Interviewer: The target is the yippee-like protein At3g55890 from Camellia sinensis, or possibly one domain of it: MWDGREMLYPDTLMVTFNQTTAAHFFLCCQCSTLLVLVKDLMHLIPDIMINAGIFQNVVNVDVAGEAHYRAEDANVVTDVNCKGCRKLLGWKFVFVPVQTKEVQTGRFLLHLKKLLRWDINDEPVENA

The starting binder is a nanobody: QVQLVESGGGSVQAGGSLRLSCAASGRTFNLPVMAWFRQAPGKERENVAVIVRGNGLTYYAESVKGRFTISRDNAKNTVYLQMNSLKPEDTAVYYCAAVRVDDPGDPNSATETYWGQGTQVTVSS

Predicted starting complex, target first:
Amino acid sequence: MWDGREMLYPDTLMVTFNQTTAAHFFLCCQCSTLLVLVKDLMHLIPDIMINAGIFQNVVNVDVAGEAHYRAEDANVVTDVNCKGCRKLLGWKFVFVPVQTKEVQTGRFLLHLKKLLRWDINDEPVENA
Amino acid sequence: QVQLVESGGGSVQAGGSLRLSCAASGRTFNLPVMAWFRQAPGKERENVAVIVRGNGLTYYAESVKGRFTISRDNAKNTVYLQMNSLKPEDTAVYYCAAVRVDDPGDPNSATETYWGQGTQVTVSS
Repeated sequence: MWDGREMLYPDTLMVTFNQTTAAHFFLCCQCSTLLVLVKDLMHLIPDIMINAGIFQNVVNVDVAGEAHYRAEDANVVTDVNCKGCRKLLGWKFVFVPVQTKEVQTGRFLLHLKKLLRWDINDEPVENA
Repeated sequence: QVQLVESGGGSVQAGGSLRLSCAASGRTFNLPVMAWFRQAPGKERENVAVIVRGNGLTYYAESVKGRFTISRDNAKNTVYLQMNSLKPEDTAVYYCAAVRVDDPGDPNSATETYWGQGTQVTVSS
């Protein structure tokens, strides 16, 4: 049983969040699949070419297996795709040799333009 | 749960060669990434080389490219570092590292890095 997340259908590949009236989410911009809580955004990379967030506790994605691991600088990473529509969202840091407060092994880099922020008004928010 | 034991360190003159070994034991079935690090006196620990089990991907620090070769024997869960054309600047304690990835299909499965105790490499002029 995942912390703060429940599988509603044990034989499915999808996970939903326990929701409260204060909870906000990032969704896949293409299919609106729930991906991660706003509170699990650890760091923003404001570079105009990259424009990504570093996240923890990402769900409803497929993480490519070890046959597809690649290097990004010194880090070993692998592609992360939306489980709902297969859109490439970014990558998972499989190994970060020199960890920082922001970039750590096991975290995710997701491109913000591939995300929508959902709020209490039930209106999609532009990707950051 | 994973123990790493380095061997092969020692003293050698500049221009010489050494081969380091690191054997992993314990719960070793999910070690897709192994690596070598080093720490010279008064310096921070630095990554030297990384190897990935699944596709054999390797990475090298710029300071060792062309001189060092990382390899692994997946059946023995052992990683090697062949060090050629050694320089006094390569003098350091060399550490083996292994990354365990539990349930690689689970996006939030635990990952944990294990470290060996280190082996000294000394390169004299």

Where do they meet, numbering each chain sequentially rather than by an antibody scheme?

Designer: On several target strands and neighbouring loops. The binder's CDR1, CDR2 and framework cover target Tyr69, Val76, Phe95 and Pro97, with a salt bridge to Glu66, while CDR3 reaches target Asn57, Val61, Lys92 and Phe108. All structures and outcomes here are computed, and no experiment supports them.

Interviewer: What does the first trial, binder Thr111 to Ile in CDR3, do?

Designer: Predicted affinity increases greatly, making this the current lead. Threonine only grazes target Thr105 and Gly106, whereas isoleucine rests against Thr105. Trading a hydroxyl for more hydrocarbon probably improves the fit.

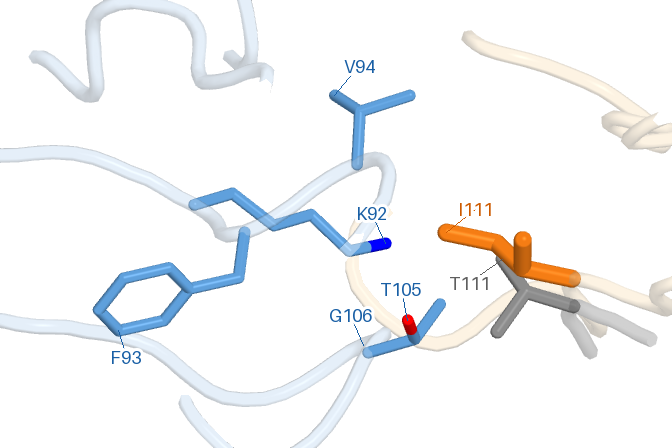
Thr111 to Ile near target Thr105 and Gly106, with the old side chain gray, the new one orange and target residues blue. Each close-up shows one of several predicted models, with close polar atoms joined by dashes; the text counts only contacts that most of the models share.

Interviewer: And binder Pro32 to Arg, in CDR1?

Designer: It comes out far behind in the prediction. Proline touches target Glu66 and Tyr69; arginine forms a salt bridge with Glu66 but abandons Tyr69. Binder Asn108 also loses its hold on target Asn57 and Val58. The charge pair apparently cannot compensate.

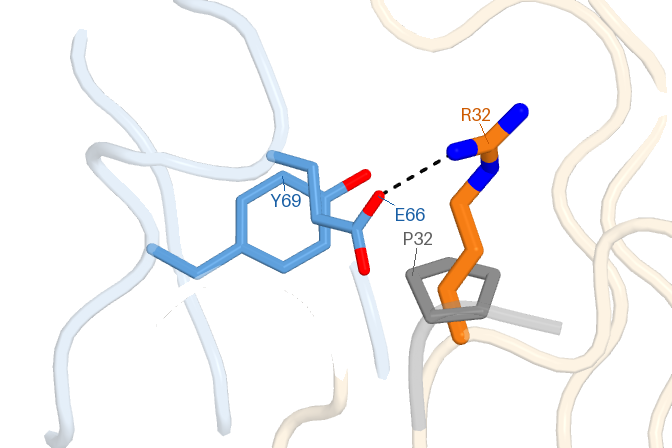
Pro32 to Arg, with target Glu66 and Tyr69.

Interviewer: What about binder Ile111 to Phe?

Designer: The modelled interaction gets much weaker, so isoleucine stays. The ring reaches beyond target Thr105 to Lys92 and Val94, but binder Leu57 lets go of target Ala71. Its bulk may shift the binder.

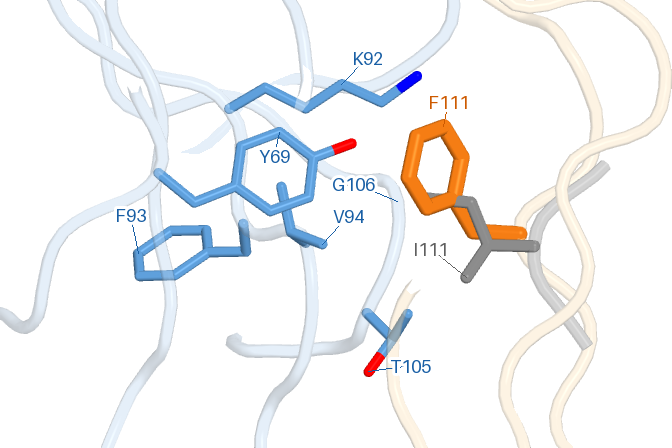
Ile111 to Phe, with target Lys92, Val94 and Thr105.

Interviewer: How does binder Asn55 to Pro, in CDR2, fare?

Designer: Predicted affinity holds about level, so the current lead stands. Asparagine hydrogen-bonds to the backbone of target Tyr69, while proline only brushes Glu66, Ala67 and Tyr69. That bond seems dispensable.

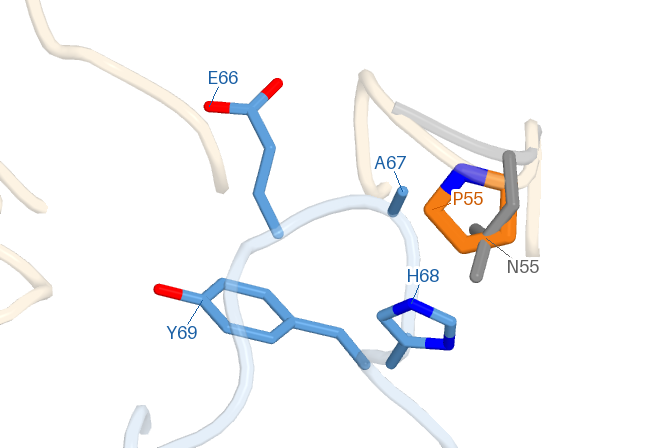
Asn55 to Pro, with target Glu66, Ala67 and Tyr69.

Interviewer: Next is binder Ala35 to Met, in CDR1.

Designer: Predicted affinity decreases sharply, and alanine remains. Both residues touch target Phe95, but with methionine present, binder Val33 no longer does. The longer side chain probably crowds the space around that ring.

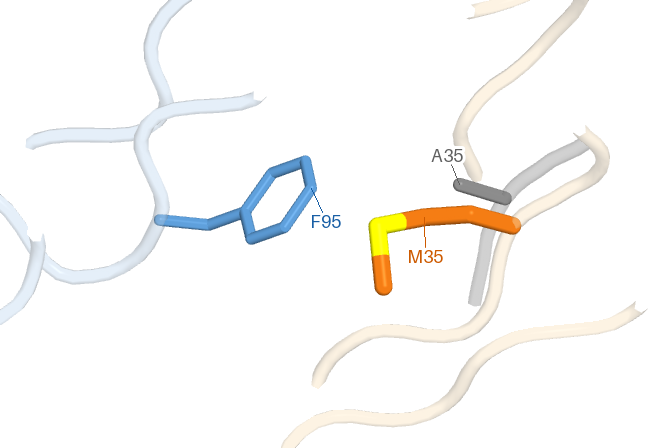
Ala35 to Met, with target Phe95.

Interviewer: And binder Val33 to Ile, in the same loop?

Designer: This comes out ahead in the prediction and joins Ile111 in the current lead. Isoleucine keeps valine's contacts with target Tyr69, Val76 and Phe95 and adds Val94. Binder Ile111 now reaches Val94 too, although binder Ala35 leaves Phe95. The extra carbon plausibly fills a hydrophobic gap.

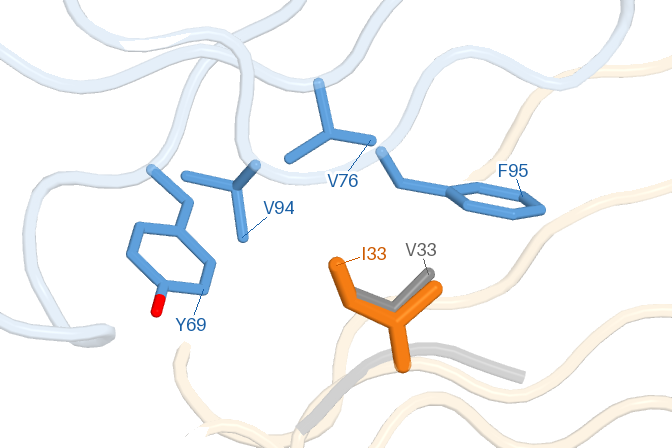
Val33 to Ile, with target Tyr69, Val76, Val94 and Phe95.

Interviewer: What happens with binder Asn55 to Thr?

Designer: The modelled interaction hardly changes, and asparagine is retained. Threonine gives up the hydrogen bond to target Tyr69 and leans on Ala67 instead, apparently an even trade.

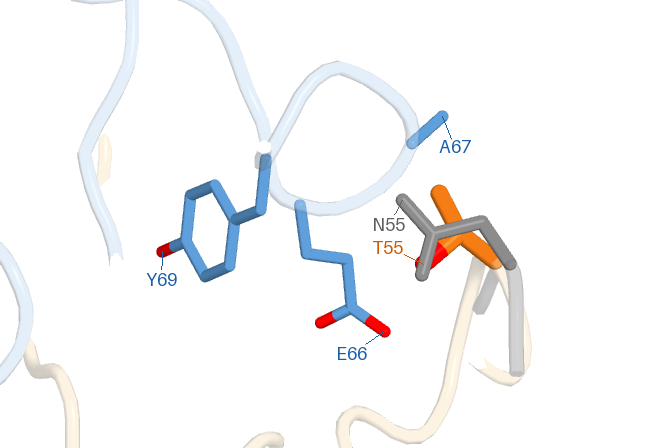
Asn55 to Thr, with target Ala67 and Tyr69.

Interviewer: What does binder Tyr59 to Leu do in CDR2?

Designer: Predicted affinity increases, so the current lead takes on Leu59. Tyrosine lies against target Ala74, whereas leucine meets Ala71. A smaller side chain may settle more easily beside this part of the target.

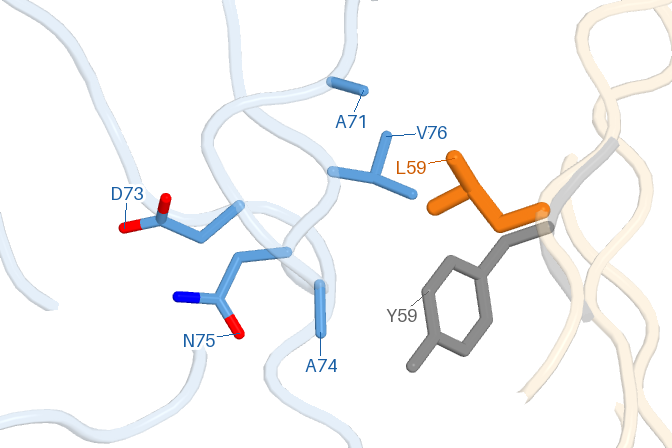
Tyr59 to Leu, with target Ala71 and Ala74.

Interviewer: How does binder Pro32 to Arg fare with Ile33 and Leu59 present?

Designer: It falls behind in the prediction, and proline stays. Arginine again gains the salt bridge to target Glu66 at the expense of Tyr69. Some contacts form elsewhere, but binder Ile33, Leu57 and Asn108 part from target Val94, Ala71 and Asn57, respectively. Proline's rigid ring may help position CDR1.

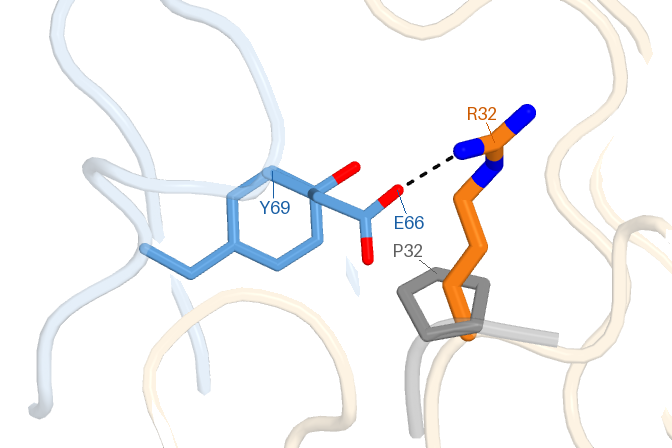
Pro32 to Arg, with target Glu66 and Tyr69.

Interviewer: And binder Pro104 to Ile, in CDR3?

Designer: Predicted affinity is essentially unchanged, so the replacement is set aside. Proline only skims target Val63, and isoleucine finds no lasting contact, leaving its hydrophobic surface with little to do.

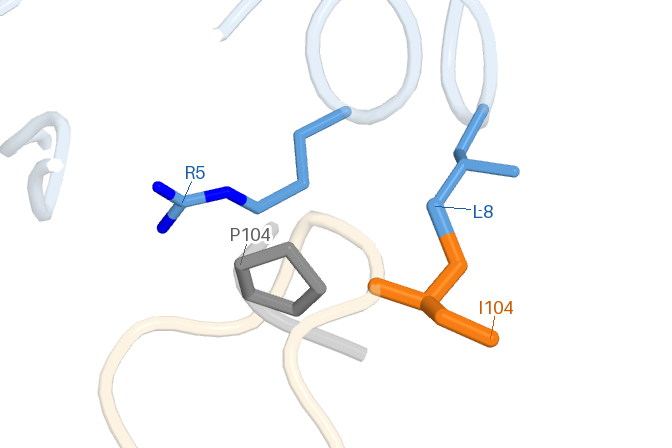
Pro104 to Ile, with the old binder laid onto the new pose and target Arg5 and Leu8 drawn.

Interviewer: What about binder Leu57 to Ile, in CDR2?

Designer: The prediction is about even, and leucine stays. Leucine spans target Arg70 and Ala71, while isoleucine, branching nearer the backbone, keeps only Arg70. Losing Ala71 here seems to cost little.

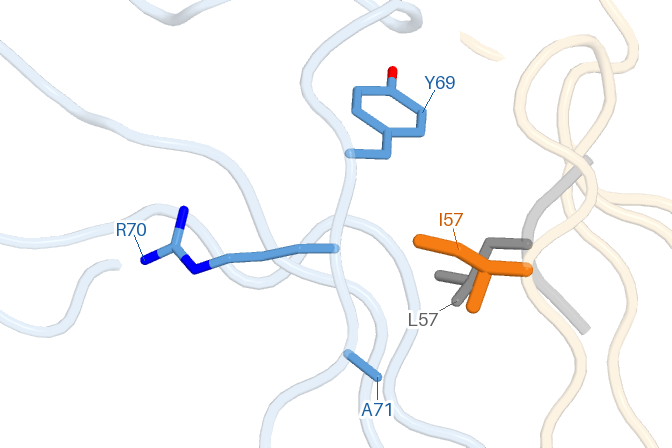
Leu57 to Ile, with target Arg70 and Ala71.

Interviewer: Then binder Asn108 to Met, in CDR3?

Designer: The modelled interaction stays about as strong, so the current lead keeps asparagine. Its contact with target Asn57 and hydrogen bond to the Val58 backbone give way to methionine lying against Val59. Binder Gly105 gains a backbone hydrogen bond with target Val63, which binder Pro107 now touches too. These gains may offset the losses.

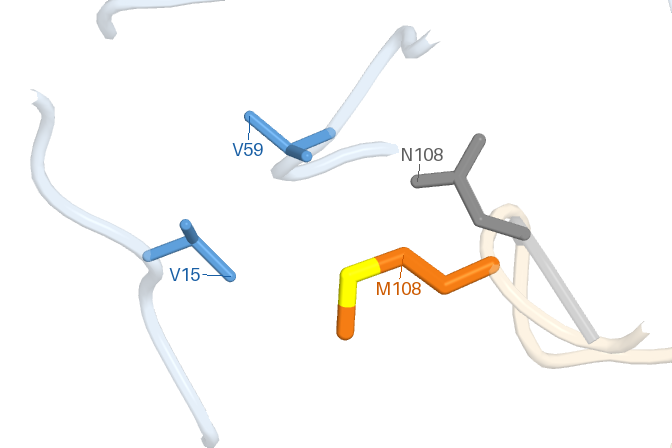
Asn108 to Met, with the old binder laid onto the new pose and target Val15 and Val59 drawn.

Interviewer: What does binder Asn55 to Pro do in the current lead?

Designer: Predicted affinity scarcely moves, and the replacement is not adopted. Proline now sits against target Ala67 and Tyr69, in place of the hydrogen bond. This position appears to accept polar and nonpolar contact alike.

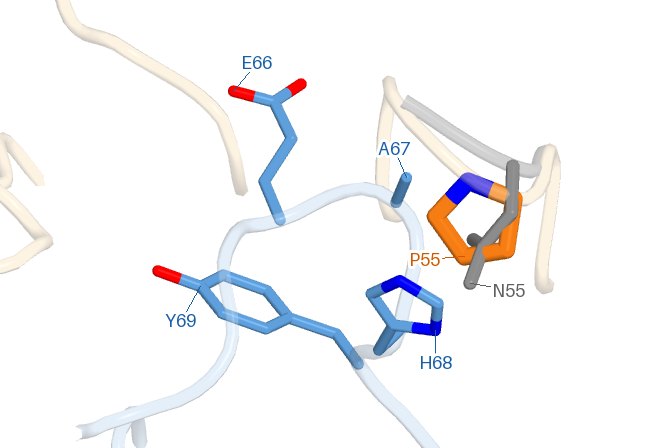
Asn55 to Pro, with target Ala67 and Tyr69.

Interviewer: And binder Ile111 to Phe in this background?

Designer: The modelled interaction gets weaker, so isoleucine remains. Phenylalanine keeps target Val94 and Thr105 and adds Lys92, but binder Leu57 loses target Ala71, and binder Pro107 loses target Phe108. The ring again seems to unsettle other parts of the interface.

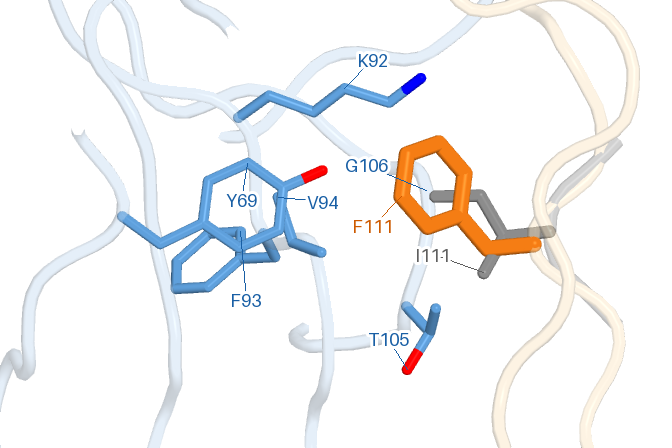
Ile111 to Phe, with target Lys92, Val94 and Thr105.

Interviewer: How about binder Leu59 to His?

Designer: It ties, roughly, in the prediction, and leucine is kept. Histidine exchanges target Ala71 for Asp73 and Ala74, hydrogen-bonding to the Asp73 backbone. Since leucine and histidine are both smaller than tyrosine, size may matter more here than polarity.

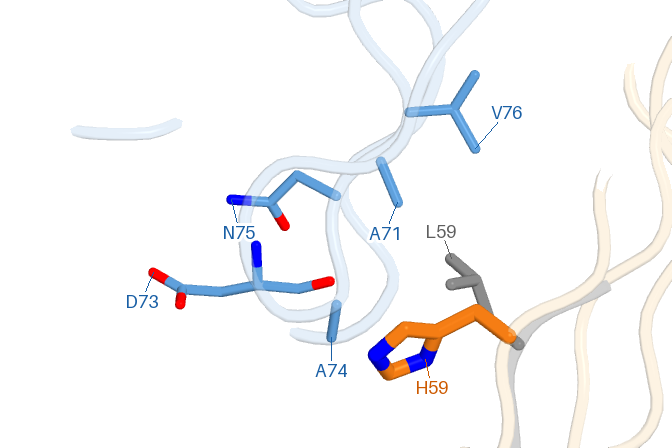
Leu59 to His, with target Ala71, Asp73 and Ala74.

Interviewer: What comes of binder Val101 to Phe, in CDR3?

Designer: Predicted affinity decreases steeply, so valine stays. Valine lightly touches target Tyr69 and Val94. Phenylalanine presses on Val94, but binder Ile111 loses that residue and binder Pro32 loses Tyr69. The ring probably displaces useful neighbours.

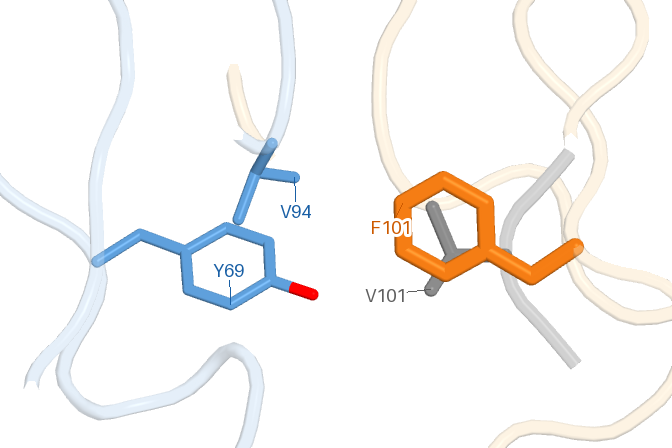
Val101 to Phe, with target Tyr69 and Val94.

Interviewer: And binder Ile33 to Phe?

Designer: The prediction puts it far behind, and the current lead is unchanged. Phenylalanine meets the same target residues as isoleucine, and binder Val50 and Leu59 gain contacts. However, binder Pro32 comes away from target Glu66 and Tyr69, and binder Phe37 from target Phe95. The space that suits isoleucine looks too tight for a ring.

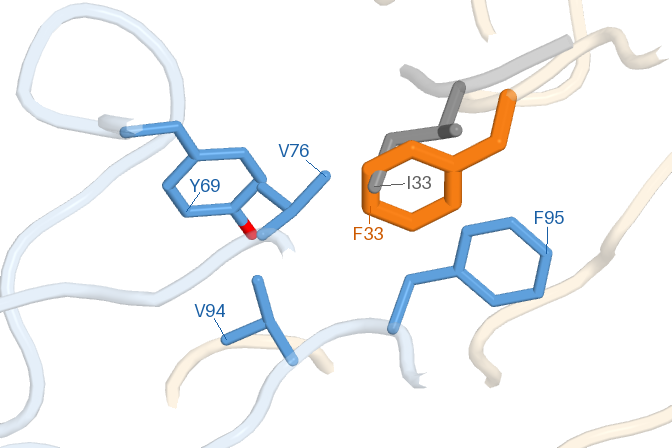
Ile33 to Phe, with target Tyr69, Val76, Val94 and Phe95.

Interviewer: What does binder Leu31 to Ile do in CDR1?

Designer: It makes no real difference to predicted affinity and is not kept. Neither residue stays in touch with the target. Binder Pro107 loses target Phe108, without apparent cost.

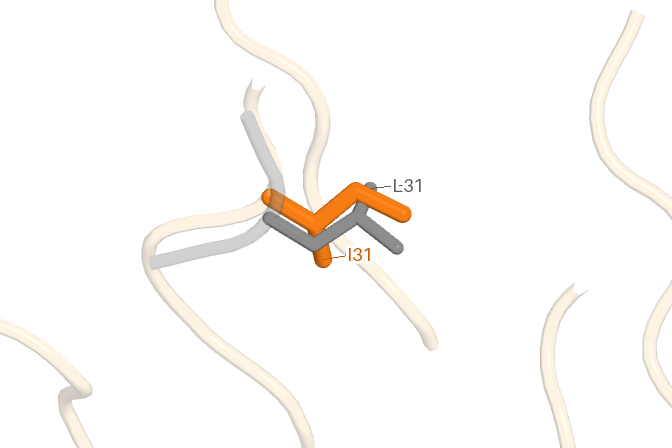
Leu31 to Ile, with no target residue close enough to draw.

Interviewer: Which design is best overall?

Designer: The one combining Thr111 to Ile, Val33 to Ile and Tyr59 to Leu. It comes out far ahead of the start in the prediction, with a confidently modelled interface: QVQLVESGGGSVQAGGSLRLSCAASGRTFNLPIMAWFRQAPGKERENVAVIVRGNGLTLYAESVKGRFTISRDNAKNTVYLQMNSLKPEDTAVYYCAAVRVDDPGDPNSAIETYWGQGTQVTVSS

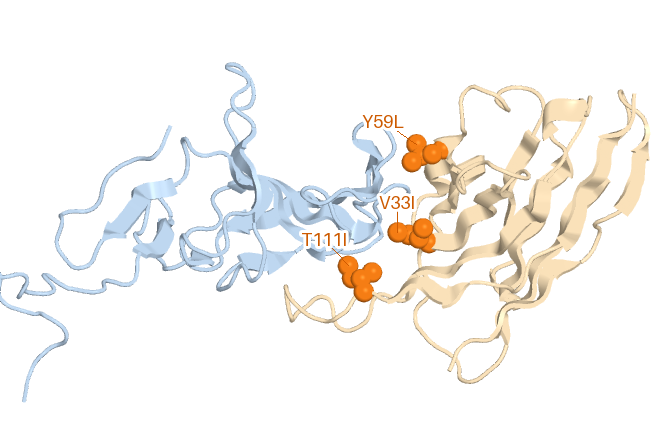
The whole final complex, with the target pale blue, the binder pale orange and side chains that differ from the start as orange spheres.

Interviewer: So what does this target want from a binder?

Designer: The predictions favor medium-sized aliphatic side chains at the centre: binder Ile33 against target Tyr69, Val76, Val94 and Phe95, and binder Ile111 against Val94 and Thr105. They also favor proline at binder position 32, small residues at 35 and 101, and leucine or histidine at 59. Binder positions 31, 55, 57, 104 and 108 tolerate the replacements tried.

Binder Phe37, Val50 and Val99 also cover target Phe95, binder Arg53 pairs with target Glu66, and binder Pro107 meets target Val61, Lys92 and Phe108, though no trial tests those positions.

The predictions argue against phenylalanine at binder 33, 101 or 111, methionine at 35 and arginine at 32. Each of these keeps or gains a local contact while other binder residues lose theirs.